# Nanobody substitutions against an Aquisalinus UPF0235 protein

The target is UPF0235 protein GCM10011342_28160 from Aquisalinus.

Target sequence: MPIETIIAVRVQPNASRDAVEGFGPDAAGAPVLRLRITAVPDKGKANKAVVKLLAAATGLPKSAISIIAGDKSRSKTVRFEASPDTVRTALENASKEQGS

Starting nanobody (VHH), numbered sequentially along the chain: QVQLVETGGGLVQAGGSLRLSCAASGRTISIFLMAWFRQAPGTEREFVALISDEGKTAYADSVKGRFVISRDNDKNMAYLQMNSLKSEDTAIYYCGAIENPARGFGSVRELIQYWGQGTQVTVSS

In silico complex, binder last:
């Protein structure tokens, strides 16, 4: 079974708290997962914080999560070694616990 | 509006090597995620490898350490170097592309917007 999932992520660095805020549309109407991270926008620190936050939110190991595009951008493409349904359910649950 | 054409397939002995090429036309692939999939008879297309527009790669466990995906944006090409081939690598290999991979949510297979016609790889013992 293929278990490669990708999602679009938008990151707000220098936030007061790490949080998965949930999915919302981008300018073209496509779903984007919004994240807040406390890490500064520094080489690699923000990306490590994103992977750590998503691992905690999904229960997946960090090795199953990688940023495949947007290393230096707030708009990132993240790969998960898990089914789309597993990833969606976990992230939606995490956003309910952390967002409004 | 993007056409993908795979070449380089053929018959090869087990343990051998083969390089597949994916030529893109219509648009530059510089902003595309490129991927290889394969399909054996009676199965669904199976993920093999991807390479992002920024050069990050991922591989199916079954091919890790043996296959290498690469791209050459100046030539509008993607490649799959296949080493240490096994009989279970026999399949039709497809090149696929996702424009602006930061859009959407889903499996890589579901998000592919453009597929090539495929090229046959047959590994004999």
């Amino acid at each position: 079974m293929p278990i490669e999932t990708i999602i679009a992520v938008r990151v707000q660095p220098n936030a007061s708290r790490d949080a998965v805020e949930g999915f919302g549309p981008d300018a073209a109407g496509a779903p984007v997962l919004r994240l807040r991270i406390t890490a500064v926008p520094d080489k690699g620190k923000a990306n490590k914080a994103v992977v750590k936050l998503l691992a905690a939110a999904t229960g997946l190991p960090k090795s199953a999560i990688s940023i495949i595009a947007g290393d230096k951008s707030r708009s990132k493409t993240v790969r998960f070694e898990a089914s789309p349904d597993t990833v969606r359910t976990a992230l939606e649950n995490a956003s309910k616990e952390q967002g409004s | 509006q993007v056409q993908l054409v795979e070449t380089g397939g053929g018959l090869v002995q087990a343990g051998g090597s083969l390089r597949l090429s994916c030529a893109a036309s219509g648009r530059t692939i510089s902003i595309f995620l490129m991927a290889w999939f394969r399909q054996a008879p009676g199965t669904e297309r199976e993920f093999v490898a991807l390479i992002s527009d920024e050069g990050k790669t991922a591989y199916a466990d079954s091919v890790k350490g043996r296959f290498v995906i690469s791209r050459d944006n100046d030539k509008n090409m993607a490649y799959l170097q296949m080493n240490s081939l096994k009989s279970e690598d026999t399949a039709i290999y497809y090149c696929g592309a996702i424009e602006n991979p930061a859009r959407g949510f889903g499996s890589v297979r579901e998000l592919i917007q453009y597929w090539g016609q495929g090229t046959q790889v047959t590994v004999s013992s």

All structures and outcomes here are computed, and none is measured by experiment.

## Variant 1: E54D, K56S, R103A

In the binder's CDR2, E54 rests against target A69, hydrogen-bonds to the G70 backbone and lies near the like-charged D71. Binder K56 contacts target I68 and forms a salt bridge with D71, while R103 in CDR3 grazes target A8, A28 and A30.

Predicted affinity is much lower, and the starting design remains the parent. The variant has no reliable bound pose. Serine cannot keep the salt bridge and aspartate may fall short of G70, but the substitutions cannot be judged separately.

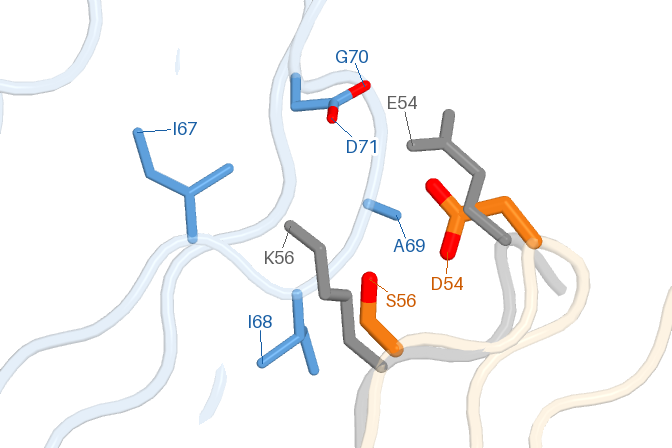
E54D and K56S beside target I67 to D71, with old side chains gray, new ones orange and target residues blue. Only one of the repeated predictions is pictured each time, with dashes for its possible hydrogen bonds; the text follows the consensus of the predictions, so the two can differ.

## Variant 2: A102P

Binder A102, in CDR3, hydrogen-bonds through its backbone to target T77.

Proline brings a predicted gain and is carried forward. It lies against target I6 and T77. Elsewhere, binder E46 reaches target M1, binder K56 bonds to the target I67 backbone, and binder N100 bonds to target T77, although the backbone bond from binder G104 to target A8 disappears. The ring probably adds nonpolar contact while stiffening the loop.

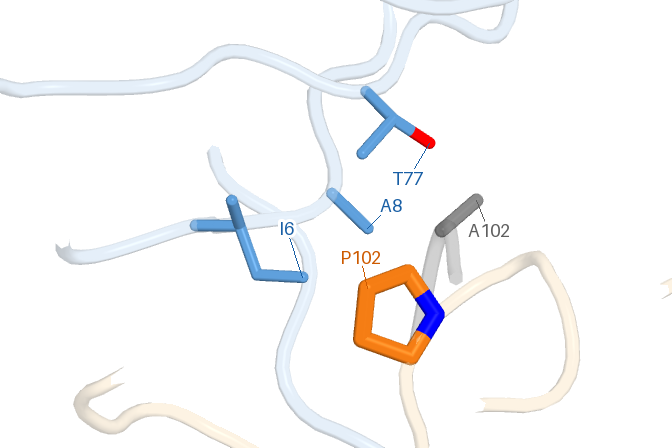
A102P near target I6, A8 and T77, with the old binder laid onto the new pose.

## Variant 3: P101N

The adjacent CDR3 proline, P101, makes only glancing contact with target A8 and T77.

This variant is inferior by the score, so P101 stays. Asparagine just brushes T77, and the contacts of binder E46 with target M1 and binder N100 with target T77 are lost. Since P101 touches so little, its value may lie in shaping the loop.

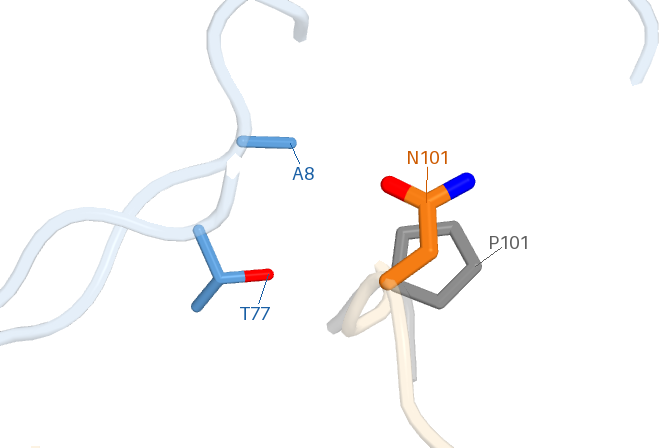
P101N beside target A8 and T77.

## Variant 4: S52Y

In CDR2, binder S52 sits against target I68 and hydrogen-bonds to its backbone.

The predicted loss is large, and tyrosine is dropped. No dependable pose emerges, so new contacts cannot be assigned. A plausible reading is that an aromatic ring has no room so close to the target strand.

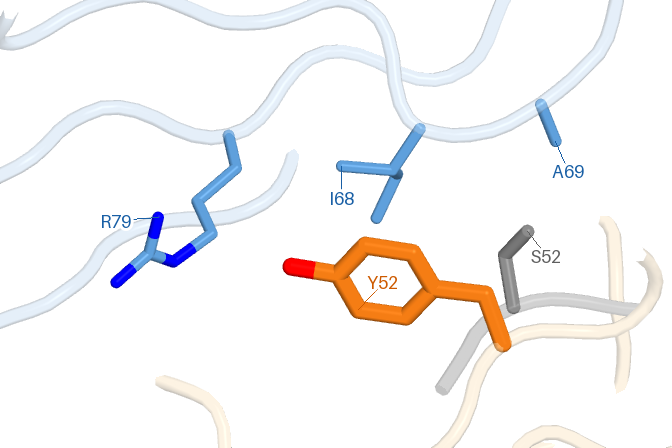
S52Y with target I68, A69 and R79.

## Variant 5: G106S, S107K, L111D

These positions all lie in CDR3. Binder G106 pairs backbone to backbone with target I6, binder S107 contacts target P84, and binder L111 leans on I6.

The variant is expected to be a far weaker binder and is set aside. It cannot be placed on the target with confidence. Aspartate would put a charge against nonpolar I6, and lysine might crowd P84, though no single cause is isolated.

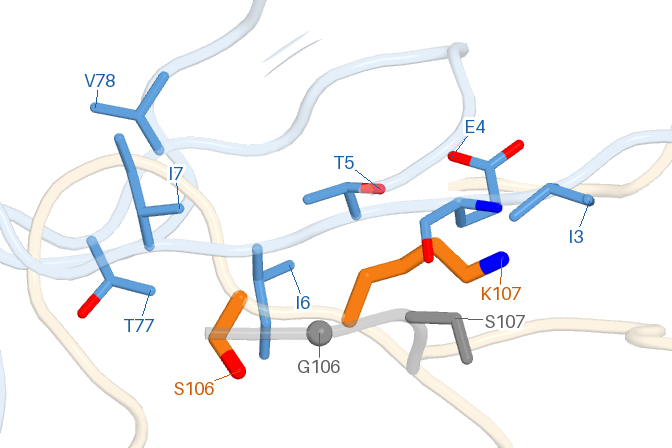
S107K and G106S near target I3 to I7, T77 and V78, with the variant laid onto the parent's pose.

## Variant 6: G106D

Binder G106 now changes alone. Its contact in the parent is the backbone hydrogen bond with target I6.

Predicted affinity is higher, and D106 joins the parent. The backbone bond persists, binder V108 gains contact with I6, and the backbone of binder F105 bonds to target R88. Against this, binder K56 loses its bond to target I67, and binder D61 approaches the like-charged target E81. Aspartate gains no partner of its own, so it may help by restricting a flexible stretch of CDR3.

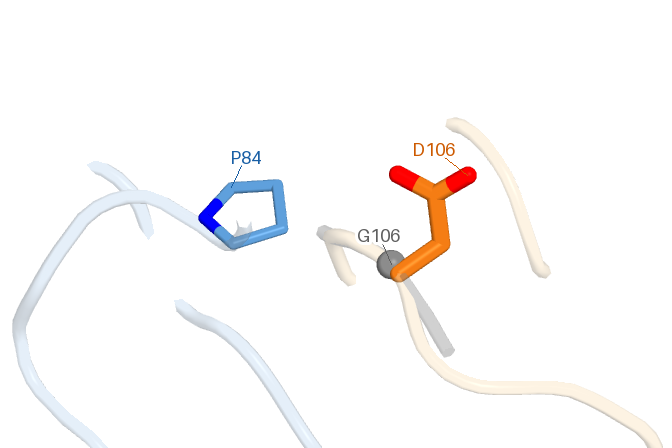
G106D near target P84.

## Variant 7: N100L

Binder N100, in CDR3, forms a hydrogen bond with target T77.

Leucine is superior by the score and is kept. It gives up that bond and only skims target A69 and T77, so the contacts do not explain the gain well. The hydrogen bond may offer little once the cost of stripping water from asparagine is paid.

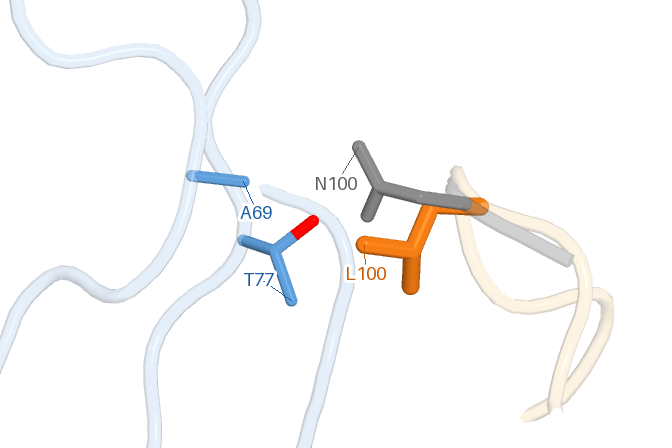
N100L with target A69 and T77.

## Variant 8: Y59W

Binder Y59 lies in CDR2 and has no consistent contact with the target.

Predicted affinity is essentially unchanged, and the parent retains tyrosine. Tryptophan finds no lasting partner either, which probably explains why this exchange of aromatic rings matters so little.

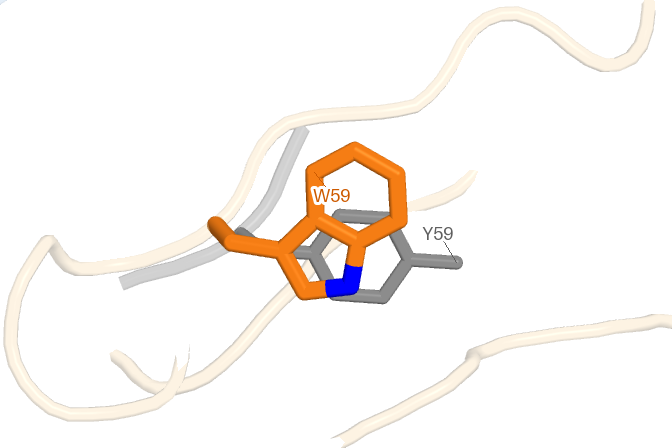
Y59W, with no target residue close enough to be drawn.

## Variant 9: L50Y

Binder L50, also in CDR2, does not steadily engage the target in the parent.

A large predicted loss follows, so leucine stays. Tyrosine reaches target I68, but binder A58 loses its contact with target R79. The larger ring may act as a wedge, gaining a contact while disturbing how the rest of CDR2 sits.

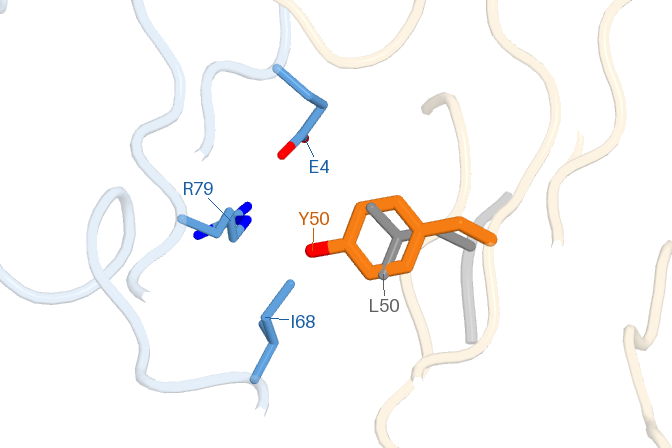
L50Y among target E4, I68 and R79.

## Variant 10: L111I

In CDR3, binder L111 makes nonpolar contact with target I6.

The isoleucine variant is expected to be a weaker binder and is not kept. It still touches I6, but the backbone bond between binder D106 and that residue is gone. Branching nearer the main chain may shift the packing enough to disturb the pairing of CDR3 with the target strand.

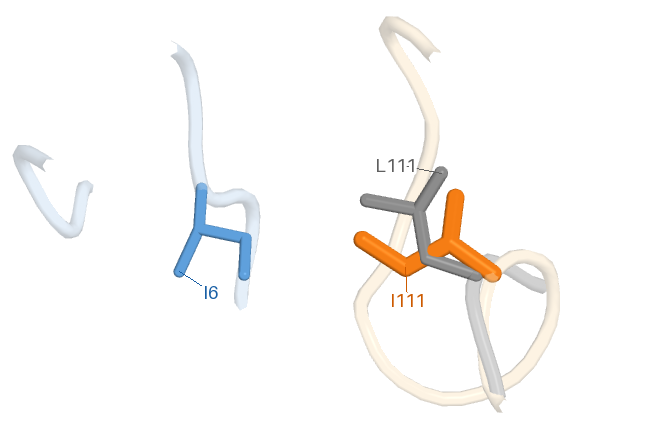
L111I beside target I6.

## Variant 11: P102F

In the current parent, binder P102 nestles against target I6, I7, A8 and T77.

With phenylalanine, predicted affinity is lower, and proline is retained. The new ring touches the same residues. Binder G104 regains its backbone bond to target A8, while binder F105 loses its bond to target R88. The added bulk, or the loss of proline's constraint, seems to rearrange the loop to no net benefit.

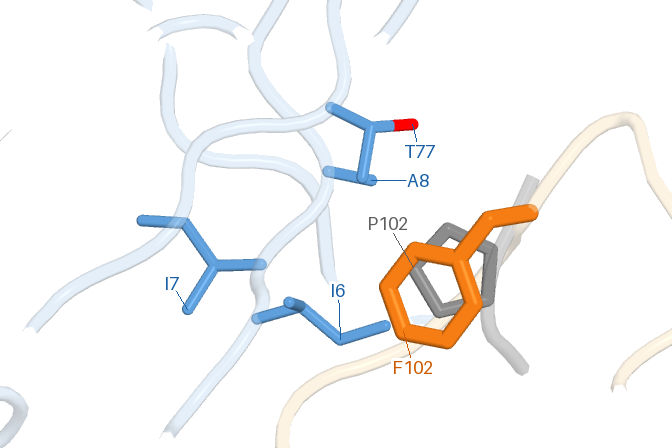
P102F with target I6, I7, A8 and T77.

## Variant 12: L50F, K56R, L111V

Binder L50 has no regular target partner. Binder K56 lies against target I68 and forms the salt bridge with D71, and binder L111 contacts target I6.

By the score, the combination is far inferior, and the parent stands. F50 touches target I68 and R79, R56 keeps lysine's contacts and adds a bond to the target I67 backbone, and V111 still meets I6. However, binder P102 loses target A8, and binder D106 loses its backbone bond to I6. The result echoes L50Y and L111I, suggesting that an aromatic ring at 50 and beta branching at 111 both carry a cost. The effect of arginine is unresolved.

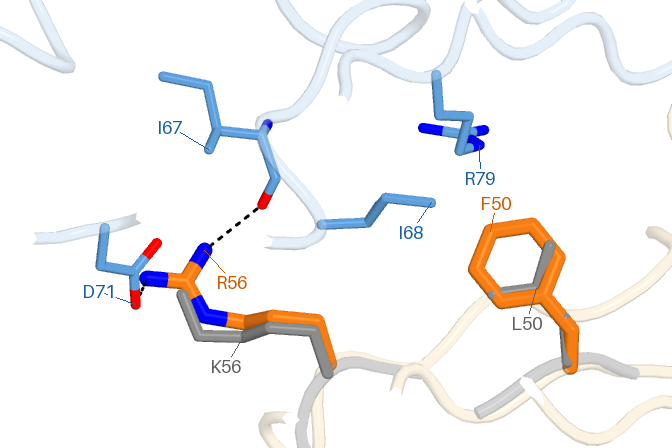
K56R and L50F near target I67, I68, D71 and R79.

## Variant 13: P102A

This substitution restores the starting residue at binder position 102, where proline contacts target I6, I7, A8 and T77.

Predicted affinity is much lower, so P102 remains. Alanine holds on to I6 alone. With both a smaller and a larger side chain faring worse, proline's advantage probably comes from combining a compact fit with a constrained backbone.

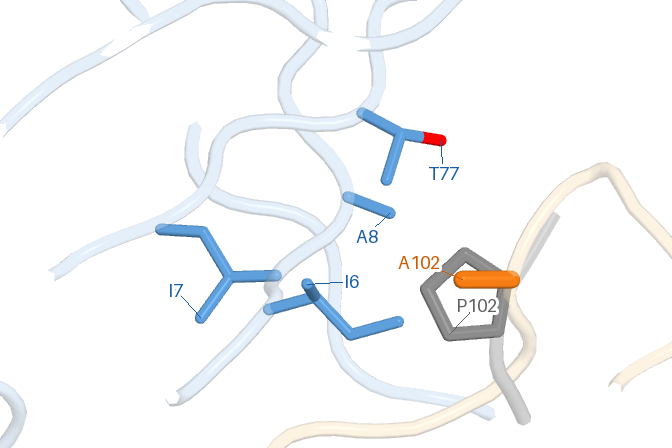
P102A beside target I6, I7, A8 and T77.

## Variant 14: E54D, R103Q, D106S

Binder E54 contacts target A69 and hydrogen-bonds to the backbones of G70 and D71, despite the nearby charge of D71. Binder R103 grazes target A28 and A30, and binder D106 pairs with the backbone of target I6.

The combination gives a large predicted loss and is discarded. D54 loses the packing and hydrogen bonds but stays near the negative charge. Q103 brushes A30, and S106 preserves the backbone pairing. The shorter reach at 54 is a likely contributor, though the other substitutions may share the cost.

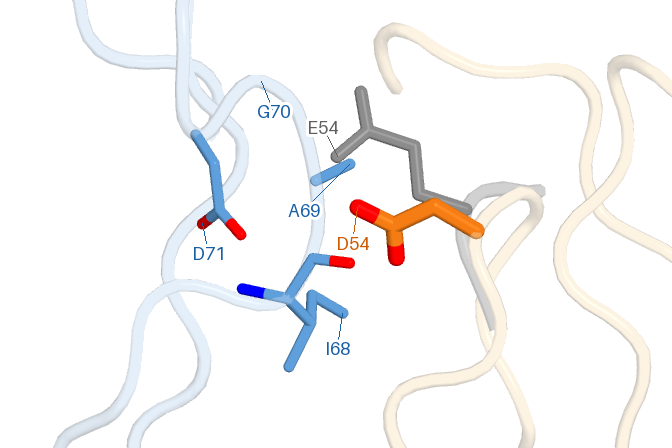
E54D alongside target I68, A69, G70 and D71.

## Variant 15: E54Y

Here binder E54 alone is replaced. In the parent it rests on target A69 and bonds to the loop backbone at G70 and D71.

The variant is inferior by the score, and glutamate stays. Tyrosine makes no persistent contact with the target. Removing the like charge near D71 apparently fails to compensate for losing a carboxylate that can accept hydrogen bonds from the backbone.

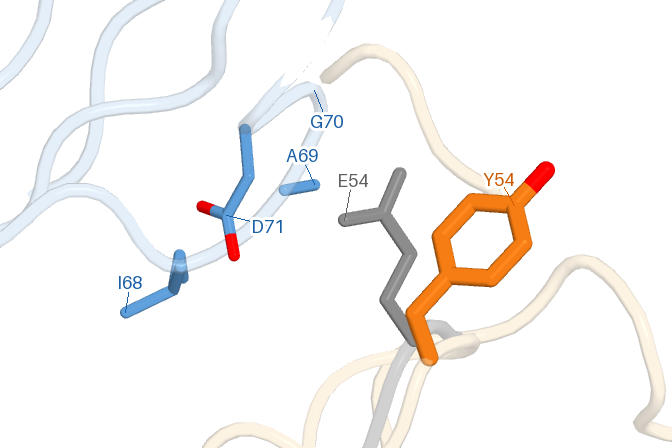
E54Y near target I68, A69, G70 and D71.

## Variant 16: F105G

Binder F105, in CDR3, sits among target T5, I7, F23, P84, V87 and R88, and its backbone bonds to R88.

The glycine variant is expected to be a weaker binder, so F105 is retained. Only the backbone bond survives. The likely cost is an empty, largely nonpolar pocket between the target's strands and helix, perhaps together with a looser loop.

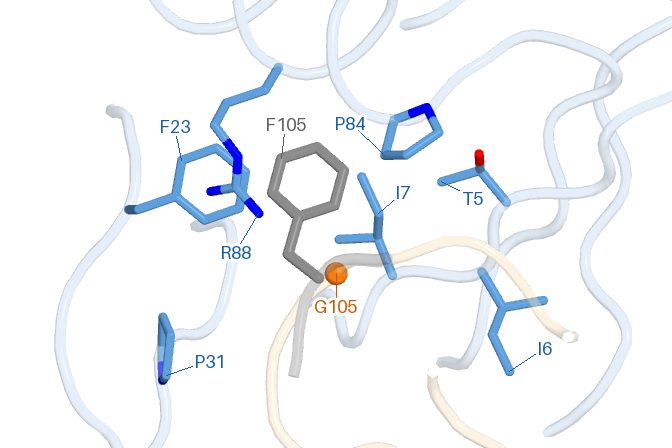
F105G among target T5, I7, F23, P84 and R88.

## Variant 17: S52G, I98V, Q113E

Binder S52 contacts target I68 and bonds to its backbone. In CDR3, binder I98 lightly touches target I6, and binder Q113 has no stable partner on the target.

Together the substitutions give a predicted gain, and all are carried forward. G52 only grazes I68, and neither V98 nor E113 engages the target consistently. Binder L50 now settles against I68, while binder E54 loses its packing on target A69. Removing the serine side chain may let CDR2 seat differently, which would fit the result for S52Y, but no substitution can be credited alone.

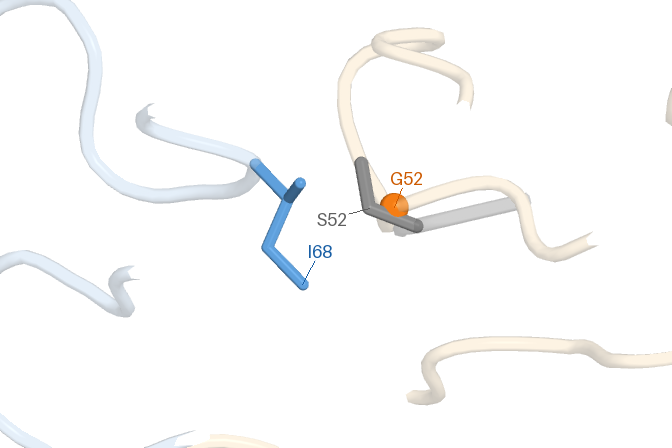
S52G beside target I68.

## The final design

Variant 17 is the best design overall, carrying S52G, I98V, N100L, A102P, G106D and Q113E. Its predicted affinity is far higher than that of the starting nanobody, and its interface is modelled with confidence.

Final sequence: QVQLVETGGGLVQAGGSLRLSCAASGRTISIFLMAWFRQAPGTEREFVALIGDEGKTAYADSVKGRFVISRDNDKNMAYLQMNSLKSEDTAIYYCGAVELPPRGFDSVRELIEYWGQGTQVTVSS

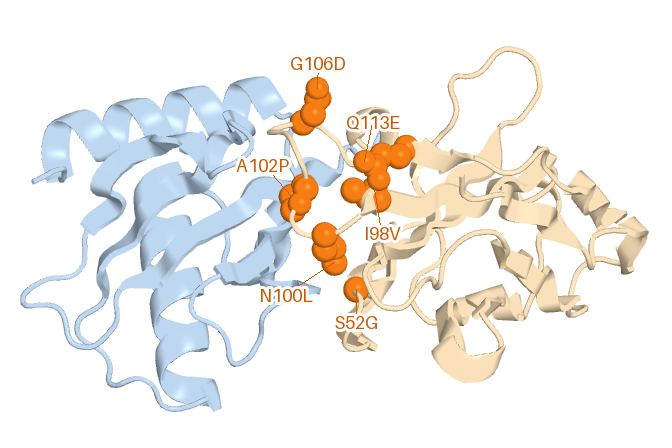
The final complex, with the target pale blue, the binder pale orange and side chains that differ from the start as orange spheres.

## What this target wants from a binder

The predictions favor a CDR3 that runs along the target's first strand, with binder D106 and V108 pairing through their backbones with target I6 and E4. Closely fitted nonpolar side chains support this pairing: P102 against target I6 to A8 and T77, F105 in the pocket between strands and helix, and L111 on target I6. Proline at binder position 101 and aspartate at 106 probably help through loop shape, and leucine is preferred to asparagine at 100 for less clear reasons.

A second patch spans target I68 to D71. Binder L33, L50 and K56 gather around I68, with K56 also forming the salt bridge to D71. At binder position 54 the predictions favor glutamate, which reaches the target's loop backbone. Position 52 appears to need a small residue, although glycine is tested only in combination.

The predictions disfavor aromatic rings at binder positions 50, 52 and 54, beta branching at 111, replacing either CDR3 proline, and removing the ring at 105. An added contact is no assurance of a predicted gain, especially when it comes at the expense of existing packing or the backbone pairing with target I6.